# Minibinder mutations against a PQQ-like beta-propeller repeat protein

The target is a PQQ-like beta-propeller repeat protein from the PVC group, possibly just one domain of it.

Target sequence: MTAGHGLWRLSKGSNVSSPVYHDGHLYFAHENLGVVNCVEARTGKIVYEERLTPSPGQIYSSPVLADGKLYYVSRRGSVFVLAAKPTFEQLARNDLGDRTTFNASPALADGRLLLRSDQFLYCIGQ

Starting binder: GIRVDVDLYKKIVNGWEIVRLREVEYDDDLDDELRAEVERYLIKILLAEDEDELERVLRELREVIS

The two are predicted to dock like this:
């Protein structure tokens, strides 16, 4: 957990993904709980702690920040799209229907999300 | 050699475009530079906006792996 100022630590009963920083806030997912957090980067104060719907299963990767959106990708290939702001707003969920595992970290190209499963390379965008 | 199985599938779900291609199979320990070049072409294939661009990128990939 990296914070810009002050020393603080996140104490949770489960592991969390590495966070992404945006506009004074850190965004991350609990690996096994289907819960995402937004915290203030300077203090560690929880701004929101909310469940993704439907439940994502495991999320090991950091969220990807692009064009005002946060992308959370579950190991089973559900892509949750949230507004990149300190108010919880789930904009979309896309289930890729892949029966294999998404173990690699997502990447960006031209504002589109690139994902790799055991059998396919995906590109997702609007 | 390299075996690339390009099987593109495109689907639109709630205004979101999902494009996929089958995982690339490499024969043996390939040169890292060639592997990276092939991966760049795979990304270009996924990002292609029309069939003319797609066909051009596929021709270029075949030259790289031939």
């Amino acid at each position: 957990m990296t914070a810009g100022h002050g020393l603080w630590r996140l104490s949770k009963g489960s592991n969390v993904s590495s966070p992404v920083y945006h506009d004074g806030h850190l965004y991350f997912a609990h690996e096994n709980l289907g819960v995402v957090n937004c915290v203030e980067a300077r203090t560690g104060k929880i701004v929101y702690e909310e469940r993704l719907t439907p439940s994502p299963g495991q999320i090991y990767s950091s969220p990807v920040l692009a064009d005002g959106k946060l992308y959370y990708v579950s190991r089973r290939g559900s892509v949750f799209v949230l507004a990149a702001k300190p108010t919880f707003e789930q904009l979309a969920r896309n289930d890729l229907g892949d029966r294999t595992t998404f173990n690699a970290s997502p990447a960006l190209a031209d504002g589109r999300l690139l994902l790799r499963s055991d059998q396919f390379l995906y590109c997702i965008g609007q | 050699g390299i075996r690339v199985d390009v099987d593109l599938y495109k689907k639109i779900v709630n205004g979101w475009e999902i494009v996929r291609l089958r995982e690339v199979e490499y024969d043996d320990d390939l040169d890292d530079e060639l592997r990276a070049e092939v991966e760049r072409y795979l990304i270009k294939i996924l990002l292609a906006e029309d069939e003319d661009e797609l066909e051009r990128v596929l021709r270029e990939l075949r030259e790289v792996i031939s």

None of these binders was made or assayed, so every structure and binding effect below is a prediction.

## Helix 1 and strand 2

Leu46Asp sent computed binding sharply down. In the starting design, which was the current lead, Leu46 on the binder's helix 1 packed against target Leu121 and Cys123. The mutant gave no reliable bound structure, but burying a carboxylate against those nonpolar side chains would probably be costly.

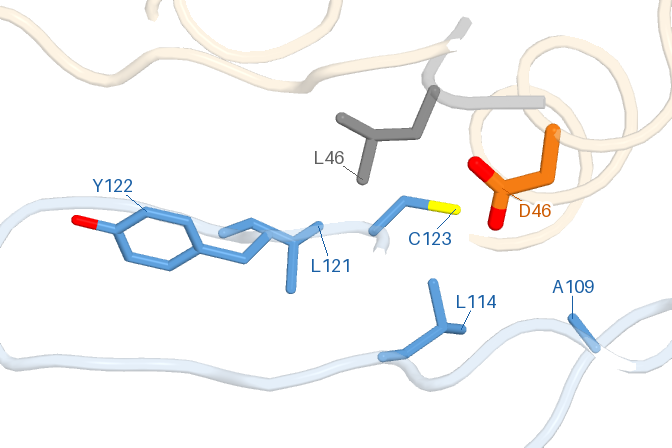
Leu46Asp laid onto the earlier design's pose near target Leu114, Leu121 and Cys123, with the old side chain gray, the new one orange and target residues blue. Throughout, dashed lines are the polar contacts of just the one model drawn; the text counts only contacts that most of the models share.

Trp16Tyr left computed binding about level, so the current lead stayed. On the binder's strand 2, Trp16 lay against target Tyr71, Val81, Asn94, Ile124, Gly125 and Gln126. The smaller ring gave up Tyr71 and Asn94 and kept the rest, suggesting that the indole's full reach was dispensable.

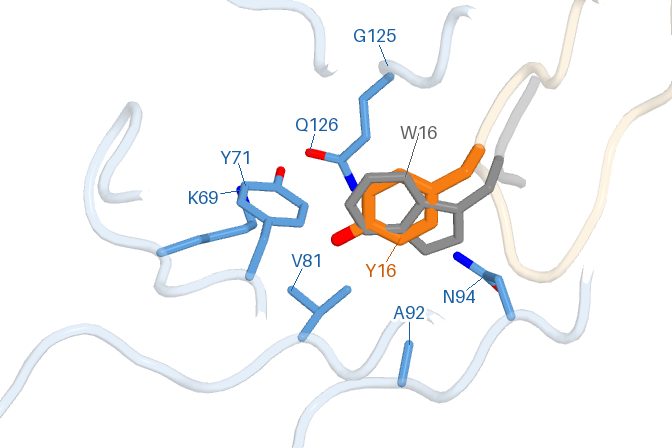
Trp16Tyr with target Tyr71, Val81, Asn94, Gly125 and Gln126.

Leu47Met made no real difference to predicted stability and was not kept. Leu47 on helix 1 rested against target Arg112; methionine also reached Ala109 and Asp110 and made a backbone hydrogen bond to Arg112. Meanwhile, binder Trp16 traded target Gly125 for Val79, and binder Ile43 lost target Leu114. The gains and losses may have cancelled.

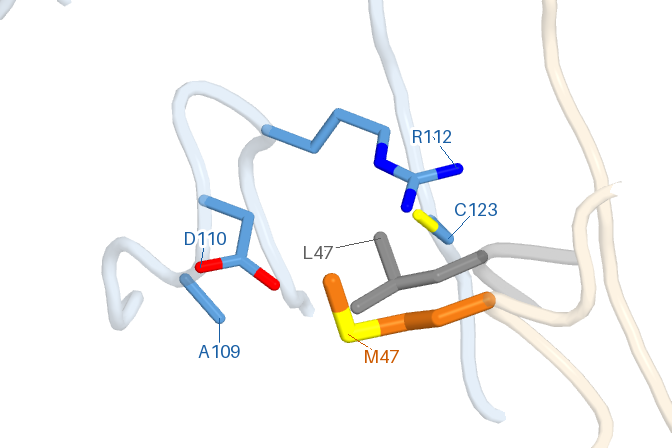
Leu47Met with target Ala109, Asp110 and Arg112.

Leu21Glu was predicted to destabilize the complex severely. Leu21 on strand 2 made a backbone hydrogen bond with target Leu121, and the mutant could not be placed with confidence. Glutamate has the same backbone groups, so the likely problem was its charge beside a hydrophobic target residue.

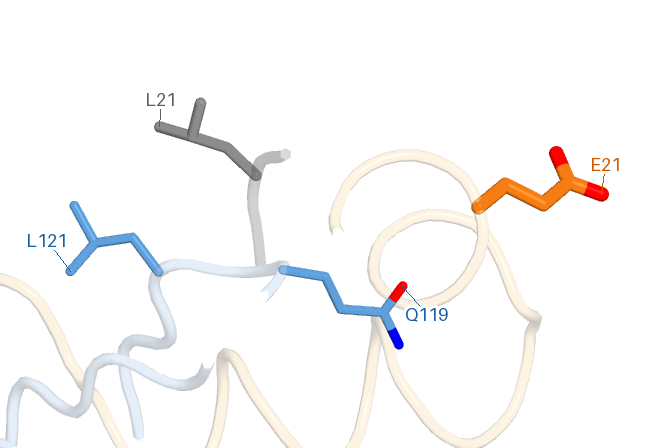
Leu21Glu laid onto the earlier design's pose, with target Gln119 and Leu121.

With Arg20Leu, Glu23Asp and Leu46Ala together, computed binding fell steeply and no dependable pose emerged. Binder Arg20 had lain on target Phe120 and Tyr122. Glu23, in the loop after strand 2, had formed a salt bridge with target Arg116 and a backbone hydrogen bond with Gln119. Aspartate might reach Arg116 less easily, and alanine might leave a gap beside target Leu121 and Cys123, but the effects could not be separated.

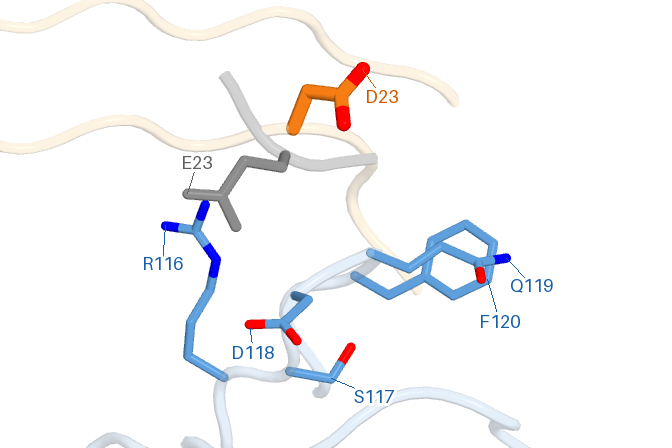
Glu23Asp with target Arg116, Gln119 and Phe120.

The combination of Glu17Phe, Glu23Ile and Leu46Arg was predicted to destabilize the complex, and its placement was uncertain. Binder Glu17 on strand 2 had paired with target Gly125 through the backbone, which phenylalanine could in principle still do. Isoleucine could not replace the salt bridge to target Arg116, and arginine brought charge to the nonpolar site at binder position 46. Either was a plausible cause.

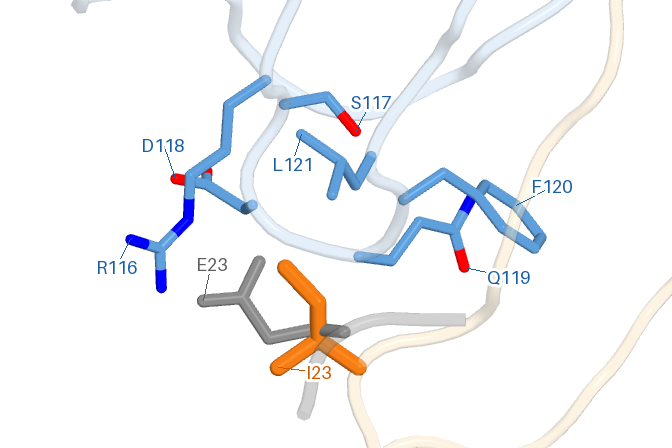
Glu23Ile with target Arg116, Gln119 and Phe120.

## The surface around target Leu121

Computed binding went down with Leu21Trp, though less than with glutamate. No trustworthy pose showed whether the backbone bond to target Leu121 survived. Tryptophan is hydrophobic, so the loss suggested that shape mattered here too.

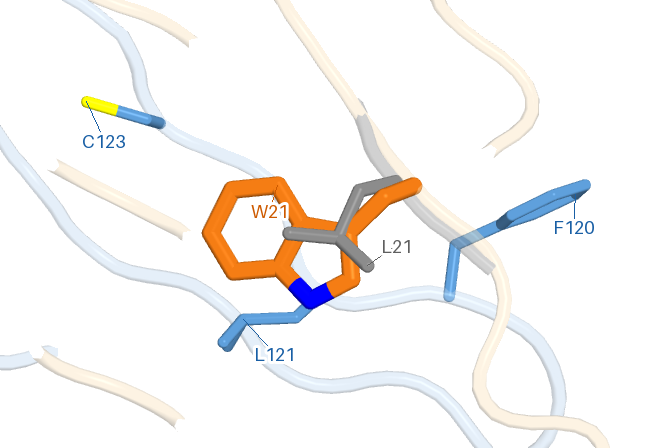
Leu21Trp with target Phe120, Leu121 and Cys123.

Leu46Tyr also lowered computed binding, leaving the binding mode unresolved. Where leucine had fitted against target Leu121 and Cys123, a rigid ring with a polar tip may have been too large.

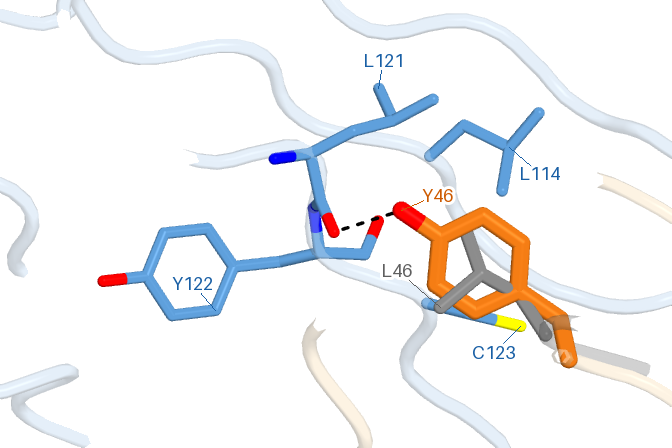
Leu46Tyr with target Leu114, Leu121 and Cys123.

Leu21Tyr was predicted to destabilize the complex, again without a convincing pose. As with tryptophan, aromatic bulk may have disturbed the backbone pairing with target Leu121 or the binder's own packing. The starting design remained the current lead.

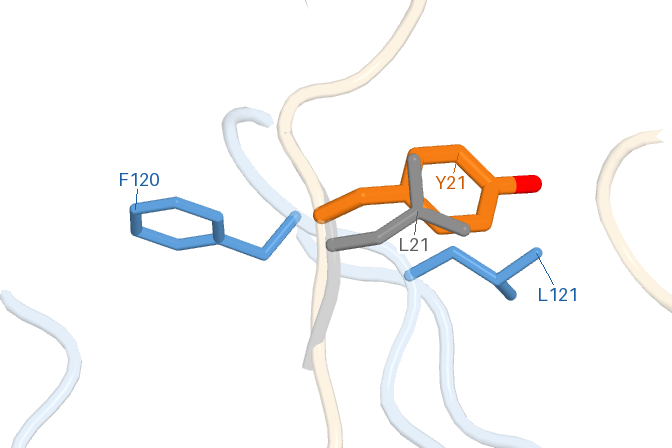
Leu21Tyr with target Phe120 and Leu121.

## Strand 2 along target Phe120 to Gln126

Gly15Lys, Glu17Arg and Arg20Tyr together drove computed binding strongly up, and this mutant became the current lead. Binder loop residue 15 only grazed the target before and after, and Arg17 kept the backbone bond to target Gly125. Tyr20 took over arginine's place on target Phe120 and Tyr122, putting an aromatic ring against aromatic partners.

Elsewhere, binder Tyr9 gained packing on target Phe120, Lys11 a hydrogen bond to the backbone of target Leu96, and Asn14 one to target Asn94. Binder Trp16 lost target Tyr71 and Gly125, and Ile18 lost target Leu96. This mutant alone could not show which mutation mattered.

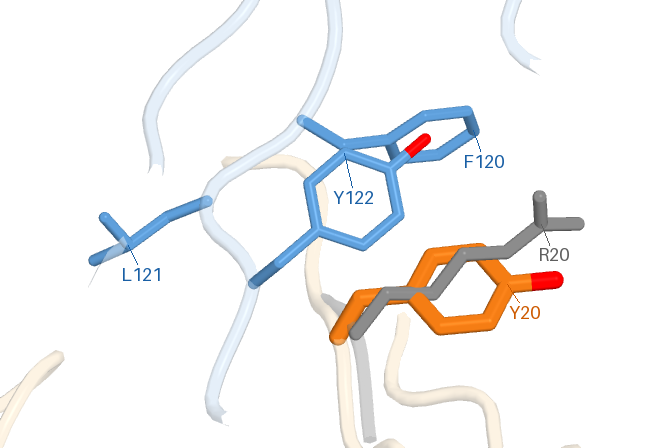
Arg20Tyr with target Phe120, Leu121 and Tyr122.

The reversion Tyr20Arg was predicted to destabilize the complex greatly. Arginine still lay on target Phe120 and Tyr122 and even added a hydrogen bond to Tyr122, while binder Trp16 and Ile18 regained target Tyr71 and Leu96, respectively. However, binder Tyr9 came off target Phe120, Lys11 lost its bond to target Leu96, and Leu21 stopped packing on target Leu121. This isolated Tyr20 as important to the current lead, perhaps because its ring also helped seat its neighbors.

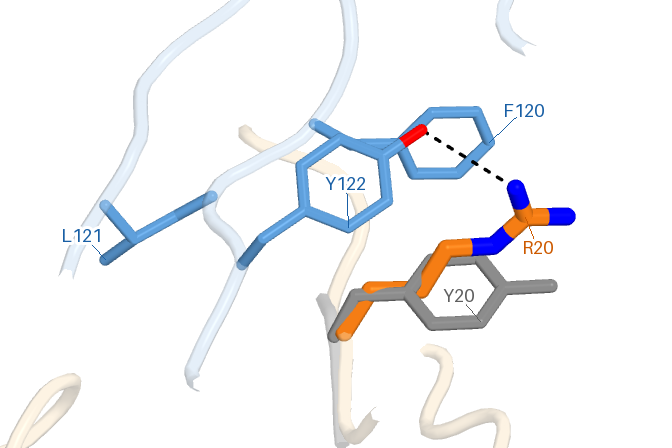
Tyr20Arg with target Phe120, Leu121 and Tyr122.

Tyr20Asp caused a large drop in computed binding, and the model could not settle on a pose. A short, charged side chain presumably could not cover target Phe120 and Tyr122 as the ring had.

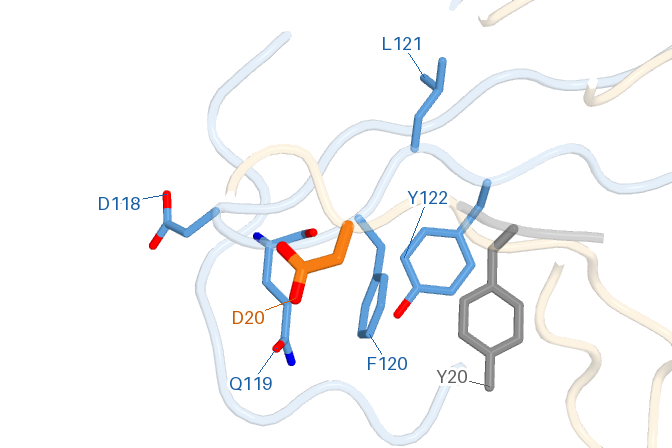
Tyr20Asp laid onto the earlier design's pose, with target Phe120, Leu121 and Tyr122.

A mutant carrying Trp16Ser, Leu21Asn and Ile43Leu took computed binding far down and had no credible bound structure. In the current lead, binder Trp16 covered target Val79, Val81, Asn94 and Ile124, Leu21 packed on target Leu121, and Ile43 on helix 1 touched target Leu114. The two polar replacements looked more disruptive than the swap to leucine, but none was tested alone.

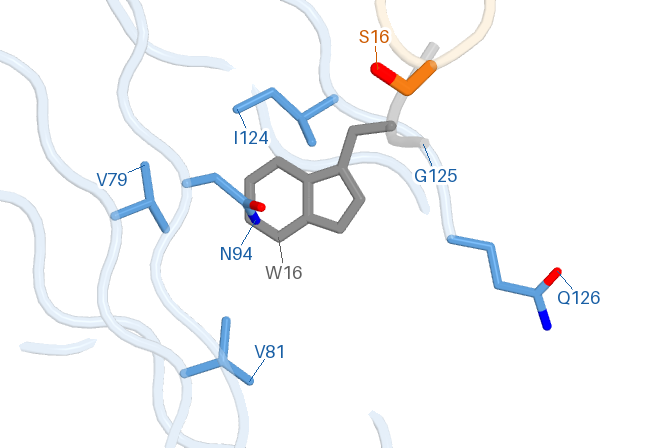
Trp16Ser with target Val79, Val81, Asn94 and Ile124.

Val19Gly left predicted stability essentially unchanged and was not carried forward. Glycine preserved this strand 2 position's backbone hydrogen bond with target Cys123, and only a contact between binder Leu47 and target Asp110 disappeared. The position apparently contributed through its main chain.

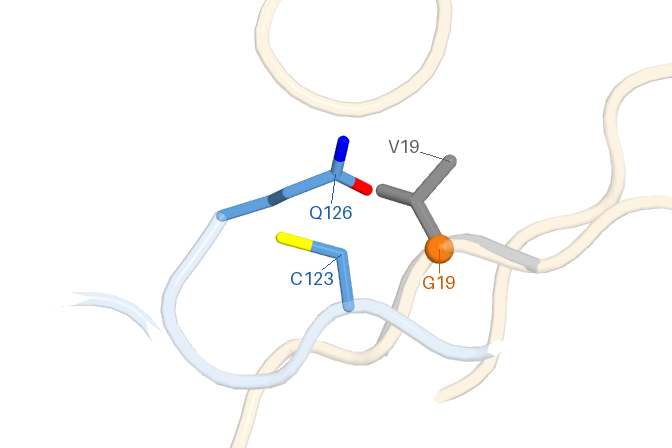
Val19Gly with target Cys123 and Gln126.

## The patches around target Asn94 and Cys123

Computed binding went down when Asn14Gly, Ile18Val and Leu46Phe were combined. Glycine removed the binder loop's hydrogen bond to target Asn94. On strand 2, Val18 kept isoleucine's contact with target Ile124 and added Leu96 and Tyr122, while Phe46 added target Leu114 to Leu121 and Cys123. Binder Arg17 lost its backbone bond to target Gly125, and Glu49 its salt bridge to target Arg112. The extra packing seemingly did not repay the lost polar contacts, though no single mutation could be blamed.

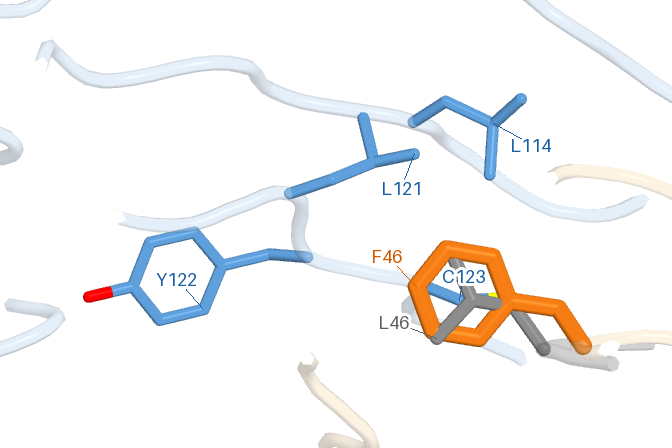
Leu46Phe with target Leu114, Leu121 and Cys123.

Trp16Tyr, now made in the Tyr20-containing design, was predicted to stabilize the complex and became the current lead. Tyrosine kept target Asn94 and Ile124, released Val79 and Val81, and picked up Gln126. Binder Asn14 gained a hydrogen bond to the backbone of target Arg93, and Leu47 shifted from target Asp110 to Ala109. The smaller ring may have let the adjacent loop settle. Since the same mutation had been neutral earlier, its value seemed to depend on the surrounding sequence.

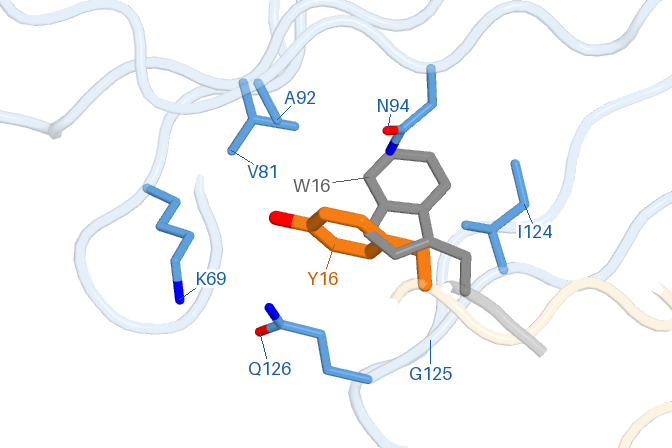
Trp16Tyr with target Val81, Asn94, Ile124 and Gln126.

Leu46Val raised computed binding and was adopted into the current lead. Valine retained leucine's contacts with target Leu121 and Cys123, and binder Glu23 lost its packing on target Arg116 while keeping the salt bridge. These contacts did not explain the gain, although a compact nonpolar residue may simply have fitted better.

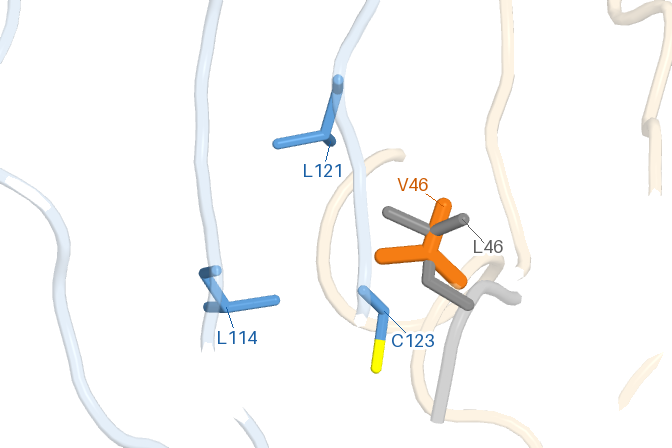
Leu46Val with target Leu114, Leu121 and Cys123.

## What this target wants from a binder

The best design carried Gly15Lys, Trp16Tyr, Glu17Arg, Arg20Tyr and Leu46Val. Its predicted binding was far stronger than the starting design's, with a confidently modelled interface.

Final binder: GIRVDVDLYKKIVNKYRIVYLREVEYDDDLDDELRAEVERYLIKIVLAEDEDELERVLRELREVIS

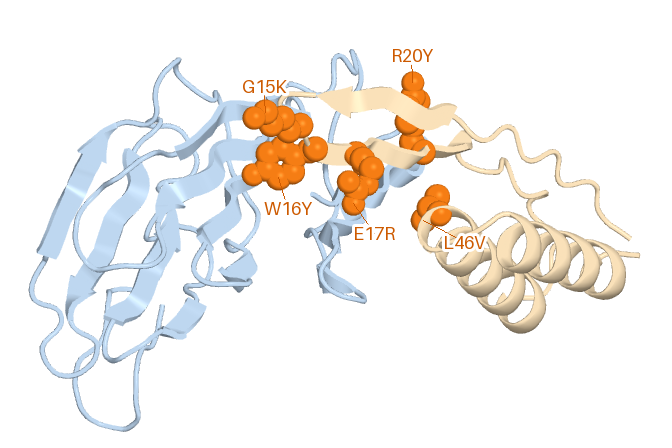
The whole final complex, with the target pale blue, the binder pale orange and the side chains that differ from the start as orange spheres.

The predictions favored a strand paired along the target's edge, with binder residues 17, 19, 21 and 23 making backbone hydrogen bonds to target Gly125, Cys123, Leu121 and Gln119. Position 19 tolerated losing its side chain, whereas position 21 preferred leucine to glutamate or large aromatics.

Among side chains, the clearest predicted preference was tyrosine at binder position 20, against target Phe120 and Tyr122; arginine and aspartate were much poorer. Position 16 did well with an aromatic near target Asn94 and Ile124, with tyrosine matching or beating tryptophan. Position 46 favored a compact aliphatic residue against target Leu121 and Cys123, valine above leucine, and disfavored aspartate and tyrosine.

The best model also kept hydrogen bonds from binder Lys11 and Asn14, and salt bridges from Glu23 and Glu39 to target Arg116 and from Glu49 to target Arg112, though none was tested in isolation. Overall, the predictions favored keeping these polar contacts while avoiding charge and aromatic bulk at binder positions 21 and 46.